# Reading a Carrier Domain's Surface Through Nanobody Swaps

The target is a carrier domain-containing protein, probably from Actinomycetes; the stretch used here may be one domain of a longer chain. Carrier domains hold reaction intermediates on a flexible arm while partner enzymes work on them.

Target sequence: MTSTQSTHSEVFTVVREVVSDILPEVTDIPGHKHLKDLGADSVDRVEIILALMDHFGVQAPMSDFSAVPDVDRLVAFLAERSTR

The site is a mostly helical surface. Its center is greasy, with V43, V46, L50, A51 and M53, and acids sit around it: D21, E47 and D54. Beside this patch, Q59 and P61 lie in a loop, and M62 and S63 begin another helix.

The binder is a nanobody, numbered sequentially along its chain.

Starting nanobody: EVQLVESGGGLVQTGGSLRLSCTASGSISSFIFIGWYRQVPGTQYELVAGIFNQTPLYYEDSVKGRFTISRDNAKNTLYLQMNSLKPEDTGMYYCAGYLRGRGRLSWGQGTQVTVSS

In silico complex, binder last:
């Protein structure tokens, strides 16, 4: 990968796939919304975050994710820390 | 498949302490996350405390300074030390863990904690 835009787009694709697997009723994932605003409860949010950290090899405290305000910032957070 | 079994719940007075245990049937270190959720029936689960990648990473704001999560990898056991208990801490406490590639948490059956005023 040669650009930040390509990395962001690739990460967003994975985020969309994980969210759709756990919340199958969600058909659109606007970048400006928080996961809770998509209908994710506390179990859903932990499962989504853990699946994403597992996929990208991210090592970060769970509390760092509670400060992330929306999907766009989640994508950026993951892209910055990905080891894969 | 790794199974999780909780113990140590009970009835305790406000200000009291309890220590919860969660024993895994396999290696507890296989979980990339393991932690404690609590629920009053009919309400949503609340993540109380969790360990990500072998270190404590999360405590709910309402339990910080009162609860301590820890683990003993040799005994395949996760602990939750609960001090200065309040009636608001009453609920069913579940051990839950995330194994690589599962996509979902694996859950124990729960242990009841009741804090009387």
């Amino acid at each position: 990968m040669t650009s930040t835009q390509s990395t962001h787009s690739e990460v967003f694709t994975v985020v969309r796939e994980v969210v759709s697997d756990i919340l199958p009723e969600v058909t659109d994932i606007p970048g400006h919304k928080h996961l809770k605003d998509l209908g994710a409860d506390s179990v859903d949010r932990v499962e989504i975050i853990l699946a994403l950290m597992d996929h990208f090899g991210v090592q970060a405290p769970m509390s760092d994710f509670s400060a992330v305000p929306d999907v766009d910032r989640l994508v950026a957070f993951l892209a910055e820390r990905s080891t894969r | 498949e790794v199974q999780l079994v909780e113990s140590g719940g009970g009835l305790v007075q406000t200000g009291g302490s309890l220590r919860l245990s969660c024993t895994a049937s396999g290696s507890i270190s296989s979980f990339i996350f393991i932690g404690w959720y609590r629920q009053v029936p009919g309400t949503q689960y609340e993540l109380v405390a969790g360990i990500f990648n072998q270190t404590p990473l999360y405590y709910e704001d309402s339990v910080k300074g009162r609860f301590t999560i820890s683990r003993d990898n040799a005994k395949n056991t996760l602990y939750l030390q609960m001090n200065s208990l309040k009636p608001e801490d009453t609920g069913m406490y579940y051990c839950a863990g995330y194994l690589r590639g599962r996509g979902r948490l694996s859950w124990g059956q729960g242990t009841q904690v009741t804090v009387s005023s």

In the starting design, the CDR3 loop did much of the work. Y98 packed on L50 and A51, R100 paired with D54, and R104 paired with D21. CDR1 and CDR2 covered neighboring ground, while framework residues Y37, Y45 and W107 rested on V43.

Nothing here was tested in a lab: the structures were modelled, and each verdict reflects how a structure prediction model rated the interface. Each design below was built on the best design so far and compared with it.

## N53R/G103T

The first design changed two loops of the starting nanobody. In CDR2, N53 hydrogen-bonded to the target's Q59. In CDR3, G103 only grazed I22 and E47. With both swaps, the design was predicted to bind worse, so the start remained the best design so far. The model did not place the new side chains with confidence, and the pair alone cannot show which swap did the harm.

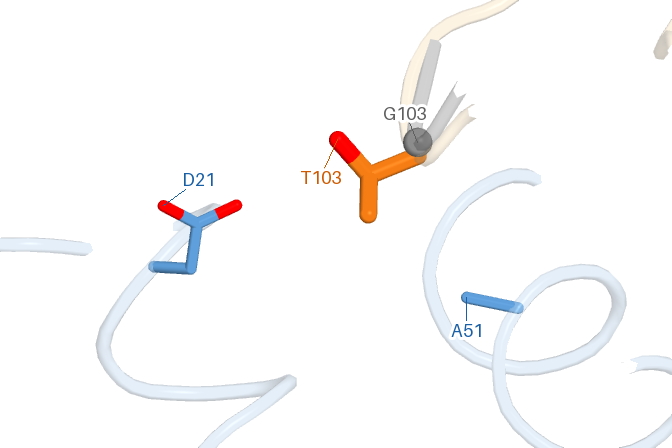
Close-up of G103T near target residues D21 and A51, with the old side chain in gray, the new one in orange and the target's residues in blue. Throughout, dashed lines are the polar contacts of just the one model drawn; the description keeps to bonds found in a majority of the models.

## N53R

This design made the CDR2 swap alone, again replacing the asparagine that hydrogen-bonded to Q59. It too was predicted to bind worse, and the start stayed in place. N53R was therefore harmful by itself in the model, while the effect of G103T remained open. R53 had no trustworthy placement. A likely reason is that the longer, charged arginine did not fit where a small polar side chain had served.

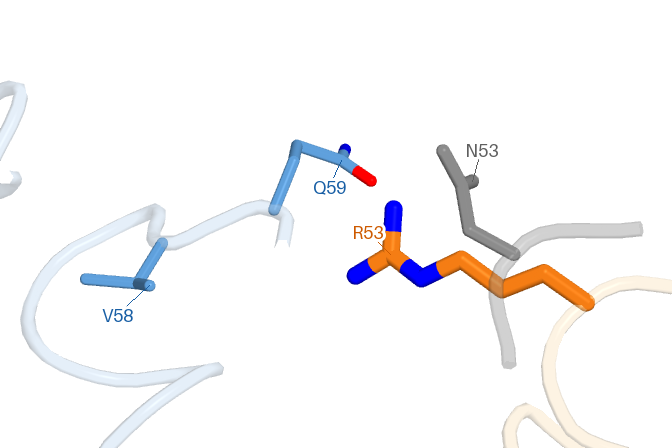
Close-up of N53R near target residues V58 and Q59.

## Y58S/Y98H/R100Y/L105F

Four swaps came together here. Y58, in CDR2, had no steady contact with the target. The other three were in CDR3: Y98 packed on L50 and A51, R100 formed a salt bridge with D54 but sat near the like-charged R84, and L105 packed on E47 while its backbone hydrogen-bonded to that residue. The design was predicted to bind much worse and was dropped. Its contacts could not be read reliably. Losing the charge pair with D54 may have contributed, but no single swap can be blamed.

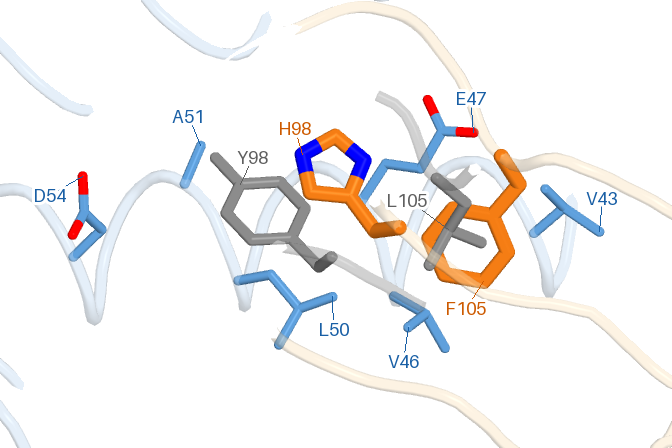
Close-up of L105F and Y98H near target residues V43, V46, E47, L50, A51 and D54.

## Y58S/Y98A/G103V/L105P

This design returned to the start and again changed Y58, Y98 and L105, this time leaving R100 alone and turning G103 into valine. The old contacts were the same: Y98 on L50 and A51, L105 on E47, a light touch from G103, and nothing steady from Y58. It was predicted to bind much worse, and the start was kept. The new interface was too uncertain to interpret. Alanine is far smaller than tyrosine, so lost packing at position 98 is a plausible part of the cause.

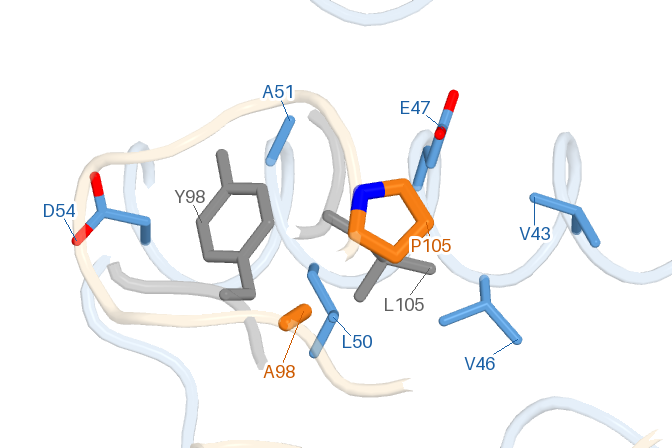
Close-up of L105P and Y98A near target residues V43, V46, E47, L50, A51 and D54.

## R104P

R104 sits late in CDR3. In the start it formed a salt bridge with D21, hydrogen-bonded to that residue's backbone, and packed on I22 and E47. Replaced by proline, it left a design predicted to bind worse, so the arginine stayed. P104 was not confidently placed, but proline carries no charge to pair with an acid, which probably explains at least part of the loss.

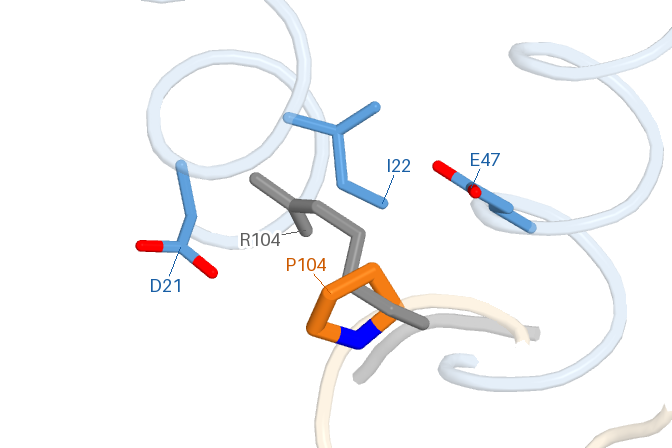
Close-up of R104P near target residues D21, I22 and E47.

## F33W/F52L/L57V/Y98I

All four positions held side chains resting on greasy or neutral parts of the target. F33 in CDR1 packed on L50; in CDR2, F52 packed on L50 and M53, and L57 on P61; in CDR3, Y98 packed on L50 and A51. The swaps kept the patch largely hydrophobic but changed its shapes. This design was predicted to bind much worse, and none of the four was carried forward. With no dependable pose, the likeliest reading is that size and shape mattered here, not greasiness alone.

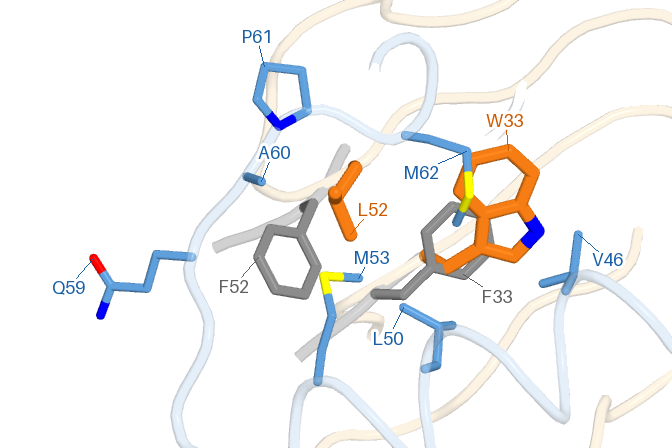
Close-up of F52L and F33W near target residues V46, L50, M53, Q59, A60, P61 and M62.

## R104N

The same arginine, with its salt bridge to D21 and its packing on I22 and E47, was now replaced by asparagine, which is polar but uncharged. The design was predicted to bind worse, and R104 was retained. The model gave no firm position for N104. Since asparagine can hydrogen-bond but cannot form a salt bridge, the missing positive charge is a reasonable suspect.

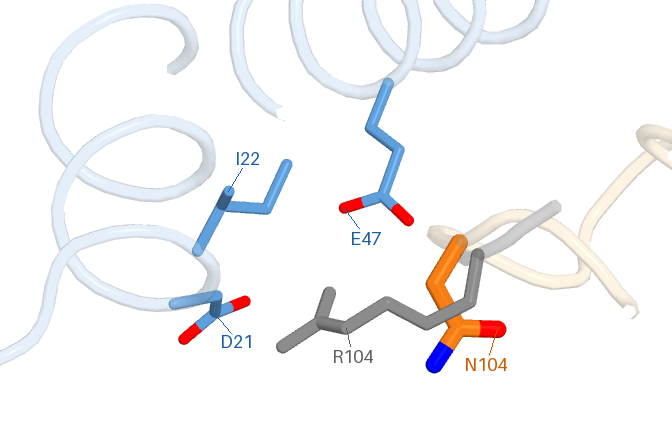
Close-up of R104N near target residues D21, I22 and E47.

## I32L/F52D/R100S/G103T

This design touched all three loops. I32 in CDR1 packed on D54, F52 in CDR2 on L50 and M53, and R100 in CDR3 paired with D54 while lying close to R84. G103 barely made contact. The combination was predicted to bind better and became the best design so far, with all four swaps carried forward.

L32 still packed on D54, D52 touched nothing steadily, S100 hydrogen-bonded to D54, and T103 hydrogen-bonded to D21. Nearby, Y98 gained a hydrogen bond to D54, and R104 moved its salt bridge from D21 to E47. Removing the positive charge near R84 may have helped, but the swaps were not tested separately.

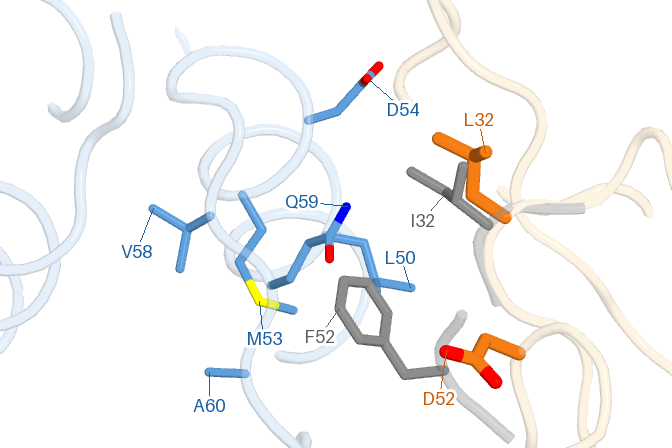
Close-up of F52D and I32L near target residues L50, M53, D54, V58, Q59 and A60.

## Q54N

Q54, in CDR2, had no steady contact with the target. Asparagine is the same kind of side chain, one carbon shorter. The design was predicted to bind about equally well, so Q54 was kept. N54 made no steady contact either, which fits the lack of change.

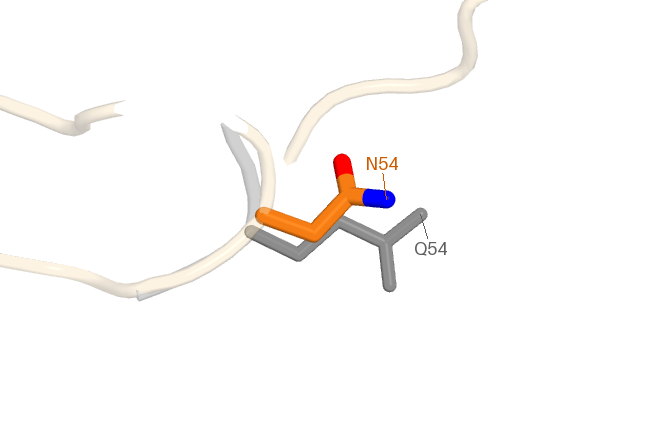
Close-up of Q54N, with no target residue close enough to be drawn.

## Y98N

By now Y98 packed on L50, A51 and D54 and also hydrogen-bonded to D54. This design replaced it, alone, with asparagine. It was predicted to bind much worse, and the tyrosine stayed. The model lost confidence in the interface. Asparagine is polar but has no aromatic ring, so the likely cost was the broad packing over L50 and A51.

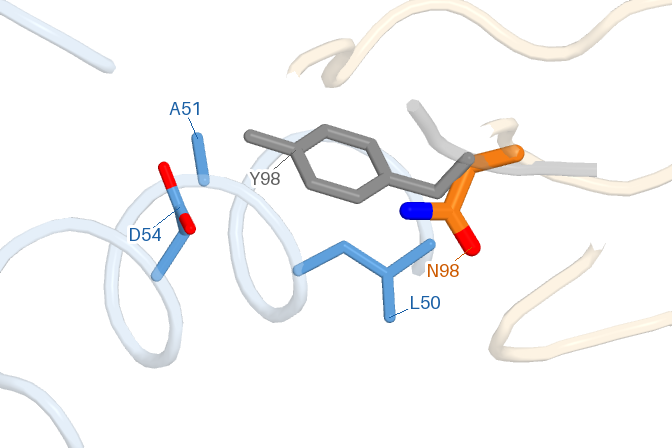
Close-up of Y98N near target residues L50, A51 and D54.

## R104L

In the best design so far, R104 formed salt bridges with D44 and E47, packed on I22 and E47, and hydrogen-bonded to the backbone of I22. Leucine took its place. The design was predicted to bind much worse, and R104 was kept. No reliable new contacts could be read. Leucine can pack but cannot answer the acids, which suggests that greasy contact with I22 was not enough.

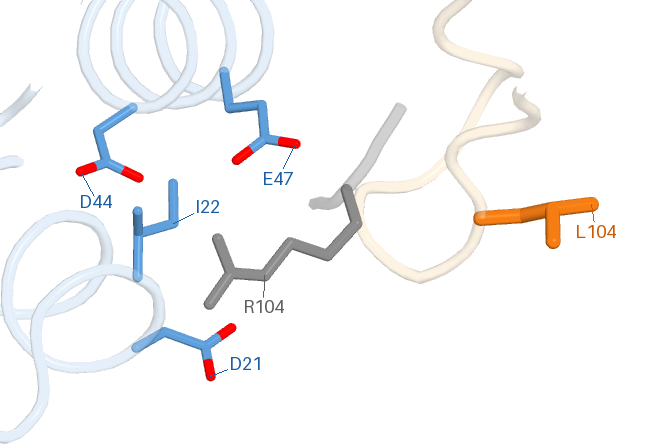
Close-up of R104L near target residues D21, I22, D44 and E47, with the variant laid onto the earlier design's pose.

## L32F/D52F/L57I/S100Y

Here L32 packed on D54, D52 touched nothing steadily, L57 packed on P61, and S100 hydrogen-bonded to D54. Three of the four replacements were aromatic, one of them restoring the original F52. The design was predicted to bind much worse, and none was carried forward.

F32 packed on L50, M53 and Q59, and F52 on M53, but I57 lost its steady contact, Y100 only brushed D54, and R104 no longer packed on E47. The added bulk seems not to have made up for the polar contact lost at D54, though the swaps cannot be separated.

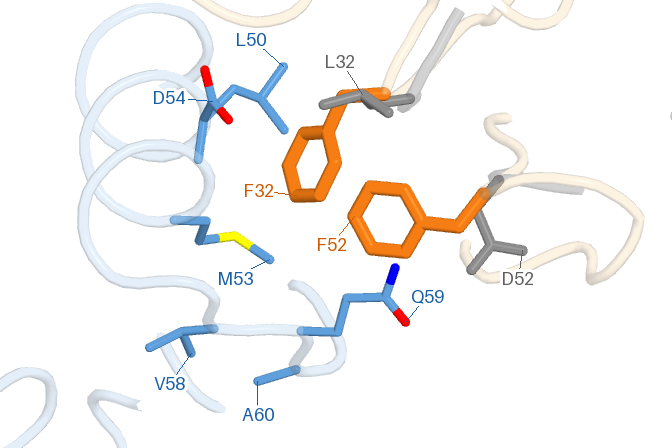
Close-up of L32F and D52F near target residues L50, M53, D54, V58, Q59 and A60.

## L57V/Y98S

L57 packed on P61, and Y98 held its place against L50, A51 and D54, with a hydrogen bond to D54. Both received smaller side chains. The design was predicted to bind much worse and was set aside.

V57 grazed S63, and S98 grazed L50. F33 gained packing on V46 and T103 on A51, but L32, S100 and G101 all lost their contacts with D54. Serine is probably too small to fill tyrosine's place, although L57V may have added to the damage.

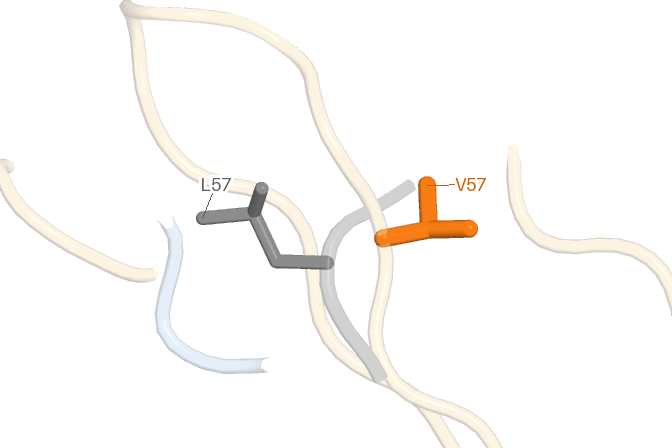
Close-up of L57V, with the old binder laid onto the new pose and no target residue close enough to be drawn.

## L57R

This design changed only position 57, where L57 packed on P61 at the edge of the site. With arginine there, it was predicted to bind better, and L57R joined the best design so far. R57 still packed on P61, and its backbone now hydrogen-bonded to the backbone of S63. That extra bond is the likeliest explanation; the contacts show no acid paired with the new charge.

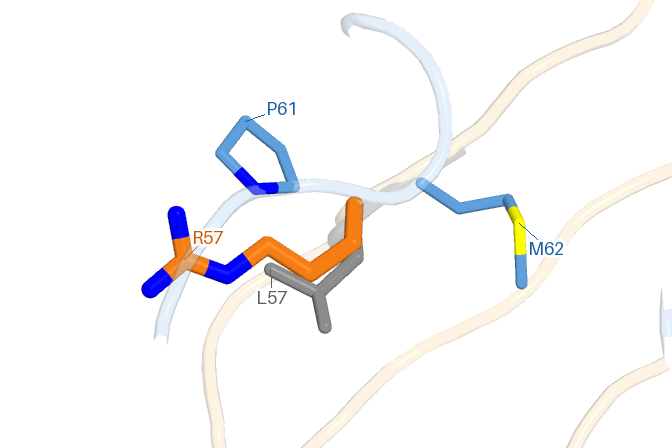
Close-up of L57R near target residues P61 and M62.

## R57L/S100Y

One swap put leucine back at 57, giving up R57's contacts with P61 and S63. The other replaced S100, which hydrogen-bonded to D54, with tyrosine. The pair was predicted to bind much worse, and both R57 and S100 stayed.

L57 made no steady contact, and Y100 barely reached D54. Y58 also lost its packing on M62 and S63, and L32 shifted from D54 to L50. New hydrogen bonds from Y45's backbone to S42 and from D52 to the backbone of M62 did not compensate. Leucine had been tolerated at 57 before, so the bulky Y100, or the pairing, probably accounts for much of the drop.

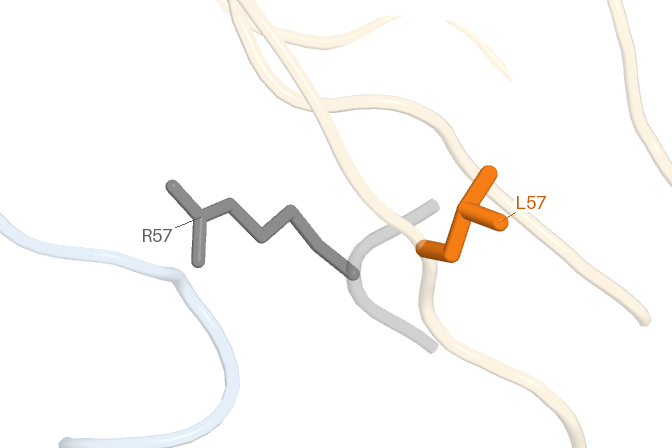
Close-up of R57L, with the old binder laid onto the new pose and no target residue close enough to be drawn.

## P56N/Y58M

Both swaps were in CDR2. P56 had no steady contact, while Y58 packed on M62 and S63. The design was predicted to bind better, and both changes were carried forward.

N56 packed on P61, and M58 kept the contacts with M62 and S63. Elsewhere, L47's backbone hydrogen-bonded to S42 and L105 packed on V46, while R104 lost its hydrogen bond to the backbone of I22. The added contact at P61 may have helped, but the two swaps share the credit.

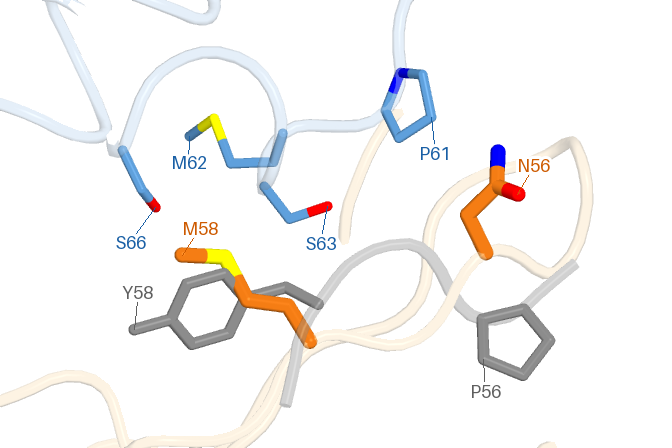
Close-up of Y58M and P56N near target residues P61, M62, S63 and S66.

## L32I/Y98R/G101Q/T103D

This design returned isoleucine to position 32, where L32 packed on D54, and changed three CDR3 residues. Y98 packed on L50, A51 and D54 and hydrogen-bonded to D54; G101's backbone hydrogen-bonded to D54; T103 hydrogen-bonded to D21 and packed on I22. The design was predicted to bind much worse, so all four swaps were dropped. Its pose was too uncertain to interpret. D103 would put a negative charge near D21, a plausible source of repulsion, but the swaps were not separated.

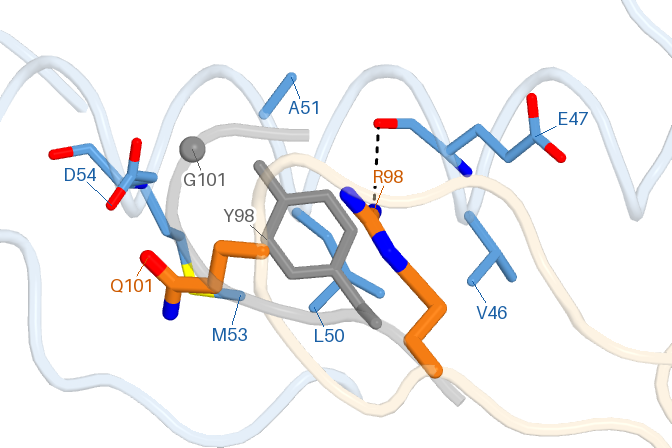
Close-up of Y98R and G101Q near target residues V46, E47, L50, A51, M53 and D54.

## L32F/N56Y/S100G/R104H

The old residues were L32, packed on D54; N56, packed on P61; S100, hydrogen-bonded to D54; and R104, which packed on I22 and E47 and formed a salt bridge with E47. Replacing all four gave a design predicted to bind much worse, and none was kept.

The binder shifted on the target. F32 packed on L50, M53 and D54, Y56 added a hydrogen bond to S63, and H104 hydrogen-bonded to E47, but G100 barely touched D54. Contacts from Q44 to D41, L47 to S42 and Q54 to Q59 disappeared. Glycine has no side chain to replace serine's hydrogen bond, which may be one of several causes.

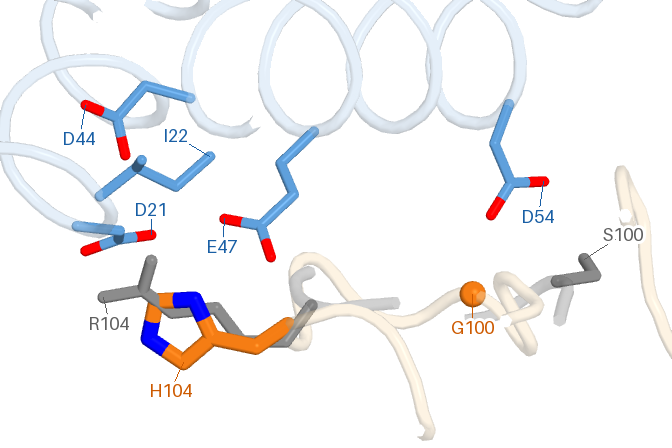
Close-up of R104H and S100G near target residues D21, I22, D44, E47 and D54.

## The final design

The best design overall was the one reached with P56N/Y58M. It carries I32L, F52D, P56N, L57R, Y58M, R100S and G103T, and was predicted to bind much better than the start.

Final nanobody: EVQLVESGGGLVQTGGSLRLSCTASGSISSFLFIGWYRQVPGTQYELVAGIDNQTNRMYEDSVKGRFTISRDNAKNTLYLQMNSLKPEDTGMYYCAGYLSGRTRLSWGQGTQVTVSS

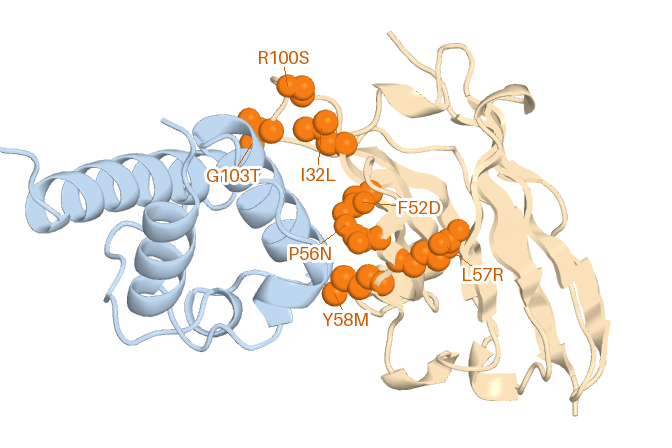
The whole final complex, with the target in pale blue, the binder in pale orange and the side chains that differ from the start as orange spheres.

## What this target wants from a binder

The predictions favor a CDR3 that joins a greasy center to an acidic rim. Position 98 wants tyrosine, which packs on L50 and A51 and can hydrogen-bond to D54. Asparagine failed there alone, and every other replacement tried belonged to a group that did much worse.

Position 104 wants arginine, facing E47 and, in some models, D21 or D44. Proline, asparagine and leucine each lowered predicted binding on their own; histidine did so only within a group.

Position 100 appears to suit a small polar residue. Serine arrived in a successful group, while tyrosine and glycine appeared only in unsuccessful ones. Threonine at 103 can reach D21, but its own value is unsettled, since it appeared in both a worse and a better group. G101 and L105 make backbone hydrogen bonds to D54 and E47, and groups that changed either did much worse.

In CDR2, arginine at 57 is favored over leucine on direct evidence, though its backbone bond may matter more than its charge. N56 and M58 suit P61, M62 and S63 as a pair. N53 is better left alone than made arginine, and position 54 accepted either glutamine or asparagine.

In CDR1, L32 and F33 cover D54 and L50, and the groups that replaced them in the improved design or the start, respectively, mostly fared badly; I32L is the exception, arriving with a better group. Framework residues Y37, Y45 and W107 pack on V43 but were never varied.

What to avoid, as far as these predictions go, is losing the aromatic ring at 98 or the positive charge at 104. Bulk at 100 and an acid at 103 also look risky, though neither was tested alone.